A binder to this site on the PA2169 family four-helix-bundle protein from Pseudomonadota faces a mixed surface: nonpolar side chains lie among acidic and basic ones, and covering either kind means displacing water. Every effect on binding described here, like every structure and contact, was predicted by computation and not measured.

Target sequence: MTQRDALIKTLNDLTEVCKDGEYGFHLCAEHAKARDVKASLEIRSEECRASAIALQAQVADLGGTPESGGTARGALHRGWVAIRSALARYDDLAMLEECERGEDIAVARYADALAKDLPVDMRALVEAQYQGVQRNHAKVKAMRDALRAAT

Starting minibinder, 66 residues: QSPSDKAMIARAKELMAGVFKVDPEAEKLYKAGDDEAFMAAFRENTGDNIPAALVVKTYLENFKGQ

The two are predicted to dock like this:
Amino acid sequence: MTQRDALIKTLNDLTEVCKDGEYGFHLCAEHAKARDVKASLEIRSEECRASAIALQAQVADLGGTPESGGTARGALHRGWVAIRSALARYDDLAMLEECERGEDIAVARYADALAKDLPVDMRALVEAQYQGVQRNHAKVKAMRDALRAAT
Amino acid sequence: QSPSDKAMIARAKELMAGVFKVDPEAEKLYKAGDDEAFMAAFRENTGDNIPAALVVKTYLENFKGQ
Repeated sequence: MTQRDALIKTLNDLTEVCKDGEYGFHLCAEHAKARDVKASLEIRSEECRASAIALQAQVADLGGTPESGGTARGALHRGWVAIRSALARYDDLAMLEECERGEDIAVARYADALAKDLPVDMRALVEAQYQGVQRNHAKVKAMRDALRAAT
Repeated sequence: QSPSDKAMIARAKELMAGVFKVDPEAEKLYKAGDDEAFMAAFRENTGDNIPAALVVKTYLENFKGQ
């Protein structure tokens, strides 16, 4: 695998994480009952969308094919009834626990990407996105902990 | 069995089959009945795909074997 191909793969792997987070946090925000939880998760969804767009642009600049999330998007559309049915079984606390688990994986994926040899400008982009994932992970944990204390 | 339950079971099986194809160790965990370890492997394979995790977790908790 060439250096450029490895870089494209790294950025596309993160793009897939961001596209999955965009859809996941939006669906959770739609289902959440507490107003502050809905707002926080929707903000995170929009951040994931913006992060994916920025990564896709970098892949395109490298001459690669940007990950569109097409496979994940298609799978989500086919599973819409299943997803809504699963969400119906989850209160805000249980839903935030799954959000936290998703962000644990995202944190690990960003850390793995940053352990690689990245060009200076791409490293800065990925680092900024990594800080965003870490902030949301901490926010999700705080919301979860607040709901745990209230019950 | 409701249409929603049938859709969830079918979707969960489709998602798990996708993971089994690329991660034989995850399939071993599933077959051994170690649902917690399997879910960890599933999440690792699917990243921040919270809807996928919710569907598969619901299947394991409520519909396993169906």

Each trial was made from, and compared with, the best design so far, called the template.

Trial 1 made I50->A in binder helix 4, where the isoleucine lay against the target's F25 and C99. The predicted effect was negative. The variant could not be placed reliably on the target, but alanine was probably too short to cover this nonpolar patch.

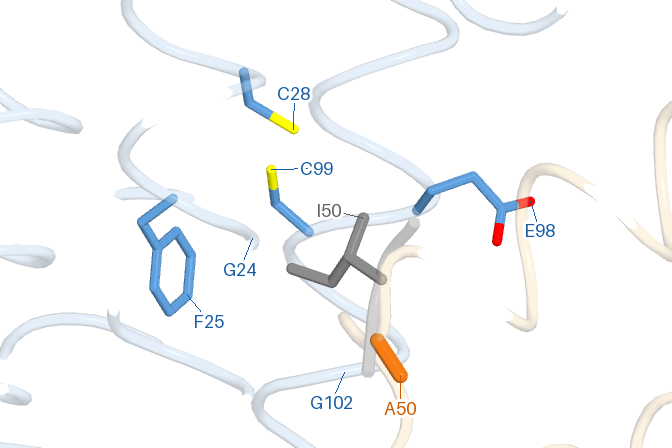
I50->A laid onto the template's pose, with the old side chain gray, the new one orange, and target residues including F25, C28 and C99 blue. Throughout, dashed lines are the polar contacts of just the one model drawn; a bond that most other predictions lack is treated as absent in the text.

Trial 2 combined D48->V and L54->W. The binder's loop residue D48 touched target G102 and A106, near E103, while L54 in helix 4 met target L87, Y90 and E98. Together the mutations had a negative predicted effect. No dependable bound structure emerged, and neither could be blamed alone.

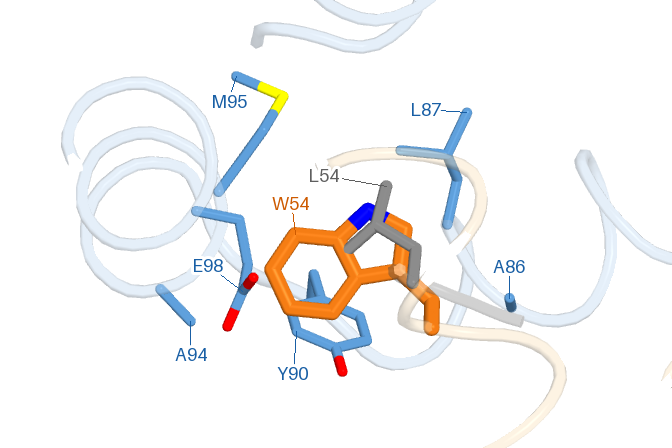
L54->W laid onto the template's pose, beside target L87, Y90 and E98.

In trial 3, A7->E replaced a helix 1 alanine that only grazed the target's A82. The predicted effect was negative, and the binding geometry was uncertain. A long, charged side chain may have been hard to accommodate so near the target helix.

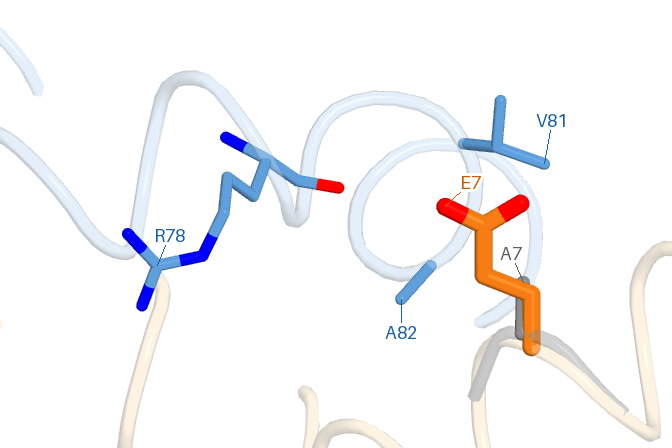
A7->E with target R78, V81 and A82.

Trial 4 made D48->G, removing the loop carboxylate that sat against target G102 and A106, close to E103. The predicted effect was large and positive, and the variant became the template. Glycine just brushed target G102 and I105, and binder E44 gained a salt bridge to target R109. Binder R11 lost its hydrogen bond to the target's A75 backbone, and binder R43 left target I105. Relief of charge repulsion, a freer loop, or both could explain the gain.

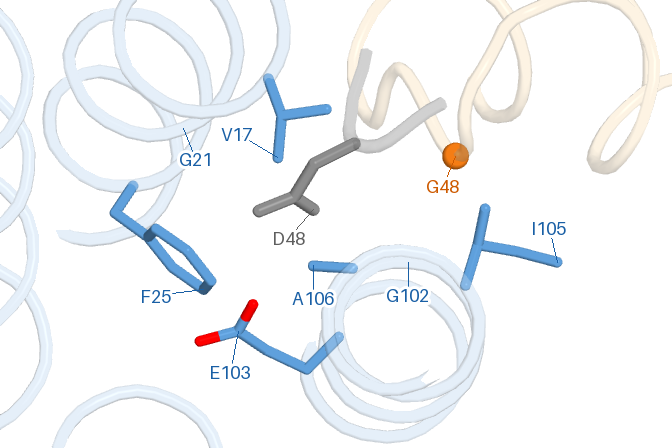
D48->G with target G102, E103, I105 and A106.

Trial 5 tested R11->V in helix 1, where the arginine rested on target A82. With a positive predicted effect, the mutation was carried forward. Valine kept that contact, while binder E14 and L15 settled against target A75, and L15 also against L76. A short nonpolar side chain probably let the helices fit more closely.

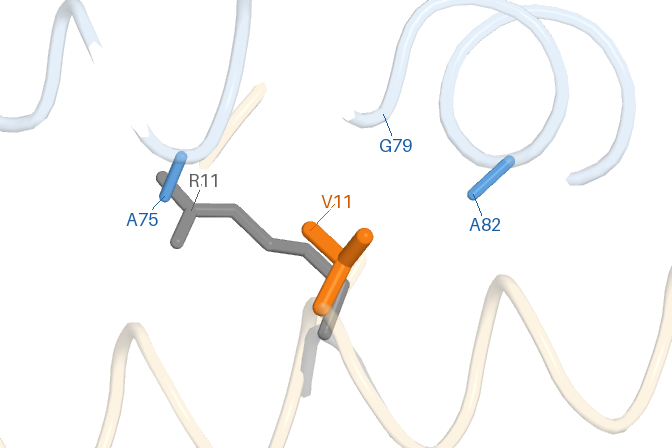
R11->V with target A75, G79 and A82.

Trial 6 introduced G47->N at a loop glycine in marginal contact with target D20, T71, I105 and R109. The predicted effect was positive, and N47 joined the template. It hydrogen-bonded to target E16, D20 and R109 and lay against V17. An amide both donates and accepts hydrogen bonds, which likely suited these mixed charges. Elsewhere, binder I50 reached target C28, while binder A52 and T58 lost touch with target L76 and A86, respectively.

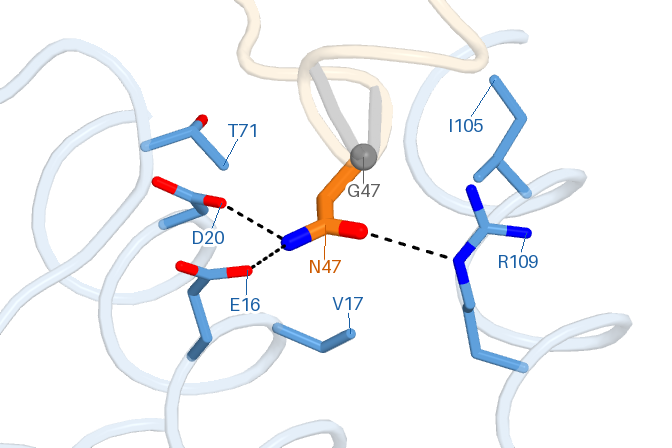
G47->N with target E16, V17, D20 and R109.

Trial 7 paired N49->K with L54->F. The loop asparagine hydrogen-bonded to target D20, and the leucine touched target L87, Y90 and E98, with a backbone hydrogen bond to Y90. The predicted effect was strongly negative. K49 formed a salt bridge with D20 and touched target L76, and F54 extended to target A94 and M95. However, the hydrogen bond to Y90 disappeared, as did binder N47's to D20. Those losses may have outweighed the added contacts, though the mutations were not tested separately.

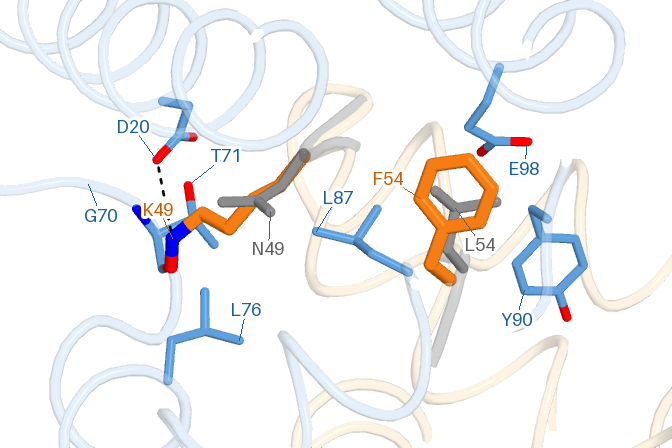
N49->K and L54->F with target D20, L76, L87, Y90 and E98.

Trial 8 made L54->K alone, changing the same leucine beside target L87, Y90 and E98. A large negative effect was predicted, with no trustworthy placement of the binder. Partly burying a charge beside L87 and Y90 probably cost more than pairing with E98 could repay.

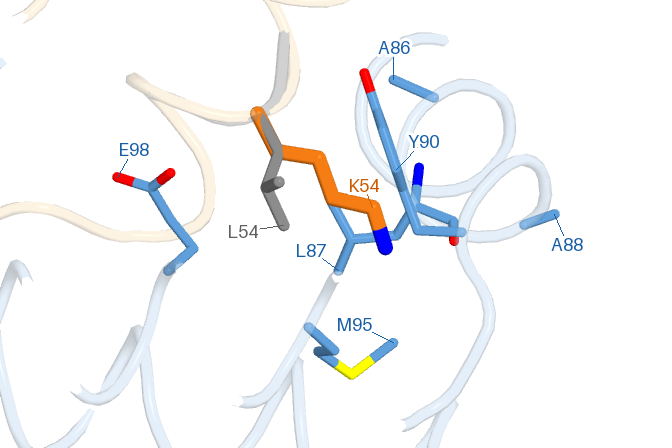
L54->K laid onto the template's pose, near target L87, Y90 and E98.

Trial 9 brought together M8->I in helix 1 and P51->L in helix 4. The methionine touched target A86, and the proline target Y23, G24 and L27. The predicted effect was positive, so both entered the template. I8 shifted to target A82 and S85, and L51 added target I83 to the proline's contacts. Binder A7 gained contact with target V81 and A82, and binder K57 a salt bridge to target E98. Binder N47 lost its bond to target D20, and binder I50 its contacts with target C28 and E98. Better nonpolar packing was a plausible cause, but the credit could not be divided.

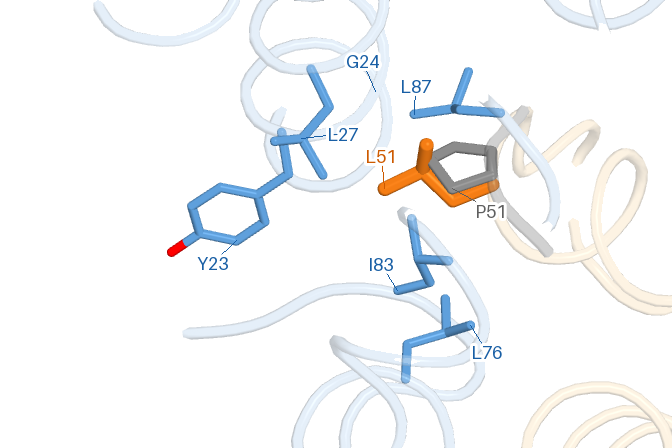
P51->L with target Y23, G24, L27 and I83.

Trial 10 reversed a charge in helix 3 with E44->R. The glutamate held target R109 through a salt bridge and a backbone hydrogen bond. The predicted effect was about neutral. Only the backbone bond remained, suggesting that the salt bridge contributed little.

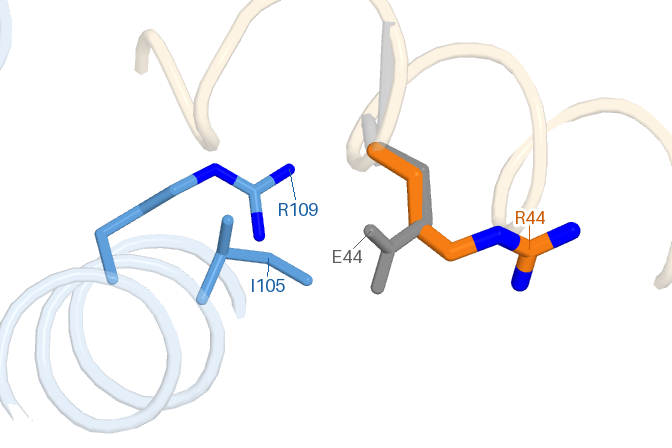
E44->R with target I105 and R109.

In trial 11, L51->D replaced the leucine covering target Y23, G24, L27 and I83. The predicted effect was negative. Aspartate touched only target L76 and I83, and binder L54 lost its backbone bond to target Y90. A short, charged side chain was presumably a poor match for this nonpolar surface.

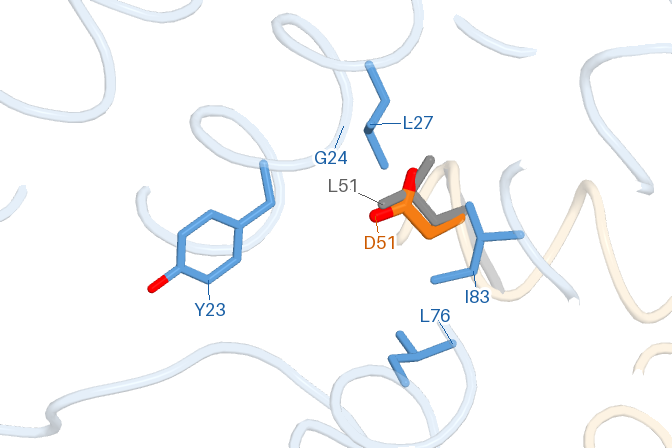
L51->D with target Y23, L27, L76 and I83.

Trial 12 made T46->N in helix 3, where the threonine leaned on target T71. Predicted binding was essentially unchanged. Asparagine kept the contact, so either small polar residue seemed adequate.

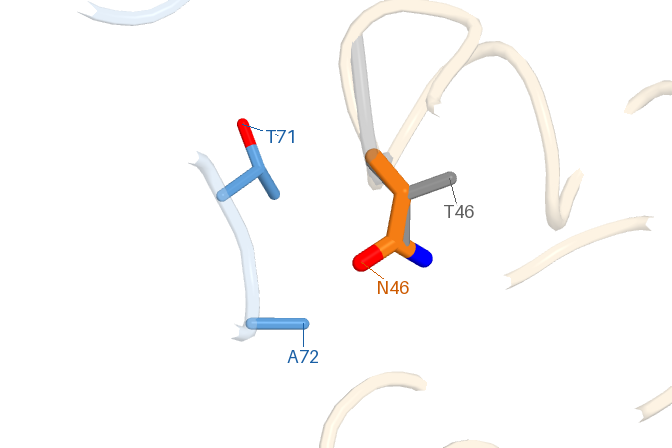
T46->N with target T71 and A72.

Trial 13 tested T58->I in helix 4, at a threonine that touched target A86 in this template. The predicted effect was negligible. Isoleucine also reached target R89 and Y90, but binder N62 lost its hydrogen bond to R89, perhaps offsetting the extra packing.

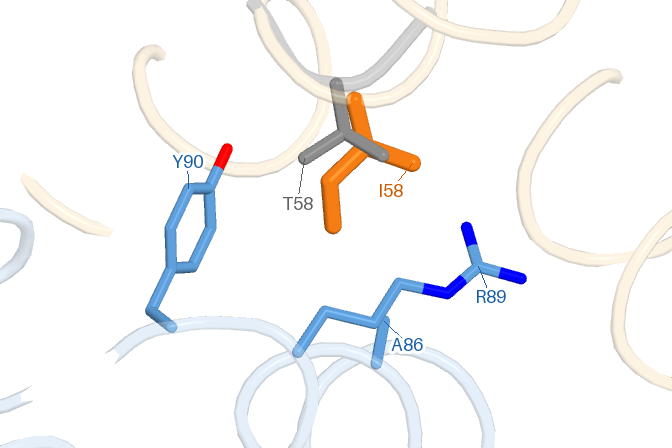
T58->I with target A86, R89 and Y90.

Trial 14 made N47->V. The asparagine now hydrogen-bonded to target E16, T71 and R109 and touched V17. Here the predicted effect was negative. Valine lay against T71 and R109 without those bonds, and binder K57 lost its salt bridge to target E98. New bonds from binder T46 and N49 to T71 apparently did not make up for the missing amide.

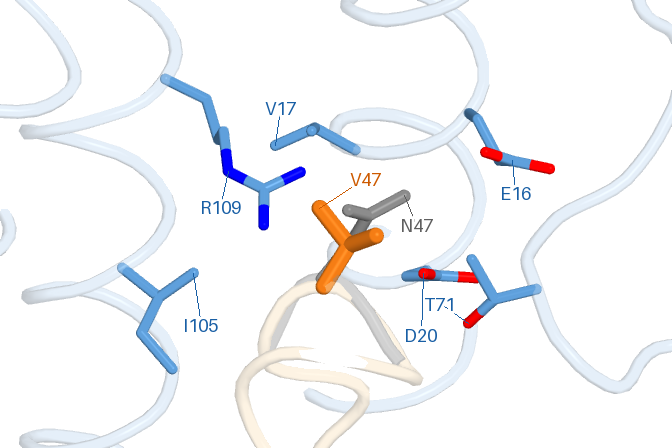
N47->V with target E16, V17, T71 and R109.

Trial 15 combined D5->T and L54->A. The helix 1 aspartate formed a salt bridge with target R89, and the leucine met target L87, Y90 and E98. The pair's predicted effect was roughly neutral. T5 had no lasting target contact, A54 touched only Y90, and binder K57 lost its salt bridge. Binder I50 and A53 gained contact with target E98, and binder V55 with target A82, which may have compensated.

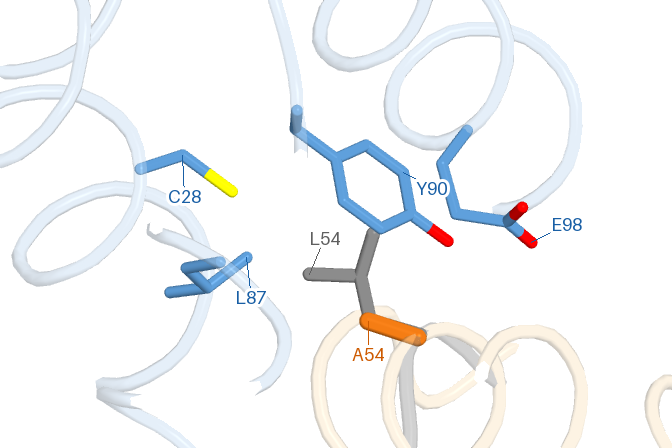
L54->A with target L87, Y90 and E98.

Trial 16 made I50->K at the isoleucine resting on target F25 and C99. The predicted effect was strongly negative. Lysine touched the same residues, probably leaving its charge in nonpolar surroundings. Nearby, binder N47 lost its hydrogen bonds to target E16 and T71, and binder T46 came away from T71.

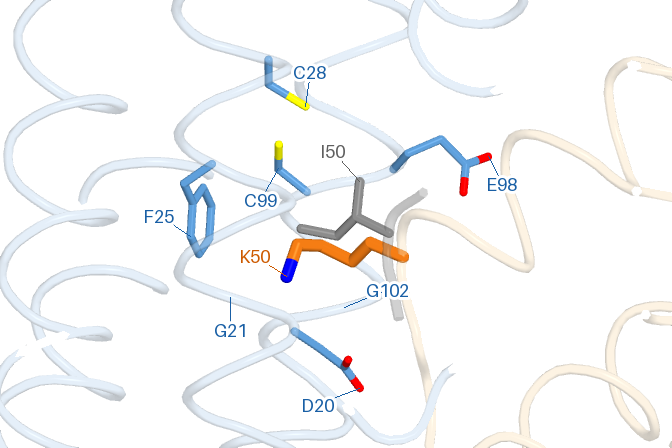
I50->K with target F25, C28 and C99.

The best design was the template from trial 9, carrying M8->I, R11->V, G47->N, D48->G and P51->L. Relative to the start, their combined predicted effect was large and positive, and the interface was modelled with confidence.

Final sequence: QSPSDKAIIAVAKELMAGVFKVDPEAEKLYKAGDDEAFMAAFRENTNGNILAALVVKTYLENFKGQ

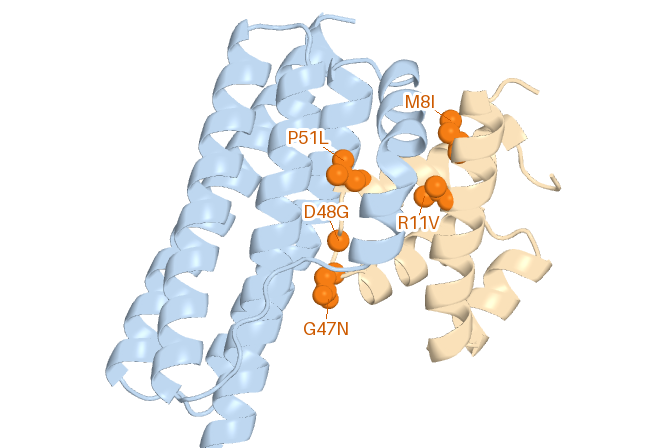
The final complex, with the target pale blue, the binder pale orange, and side chains that differ from the start as orange spheres.

Overall, the predictions favored aliphatic side chains on binder helix 4: isoleucine at 50 against target F25 and C99, and leucine at 51 against target Y23, L27 and I83. In the binder's loop they favored a hydrogen-bonding asparagine at 47 and glycine at 48. On helix 1 they favored valine at 11, while isoleucine at 8 was supported only together with L51. Leucine suited binder position 54, where alanine was tolerated in a paired change and aromatic residues appeared only in pairs that fared worse. Binder positions 44, 46 and 58 accepted the alternatives tried, as did 5 alongside L54->A. The predictions argued against shortening I50 to alanine, removing the amide at 47, and placing lysine at 50 or 54 or an acidic side chain at 7, 48 or 51.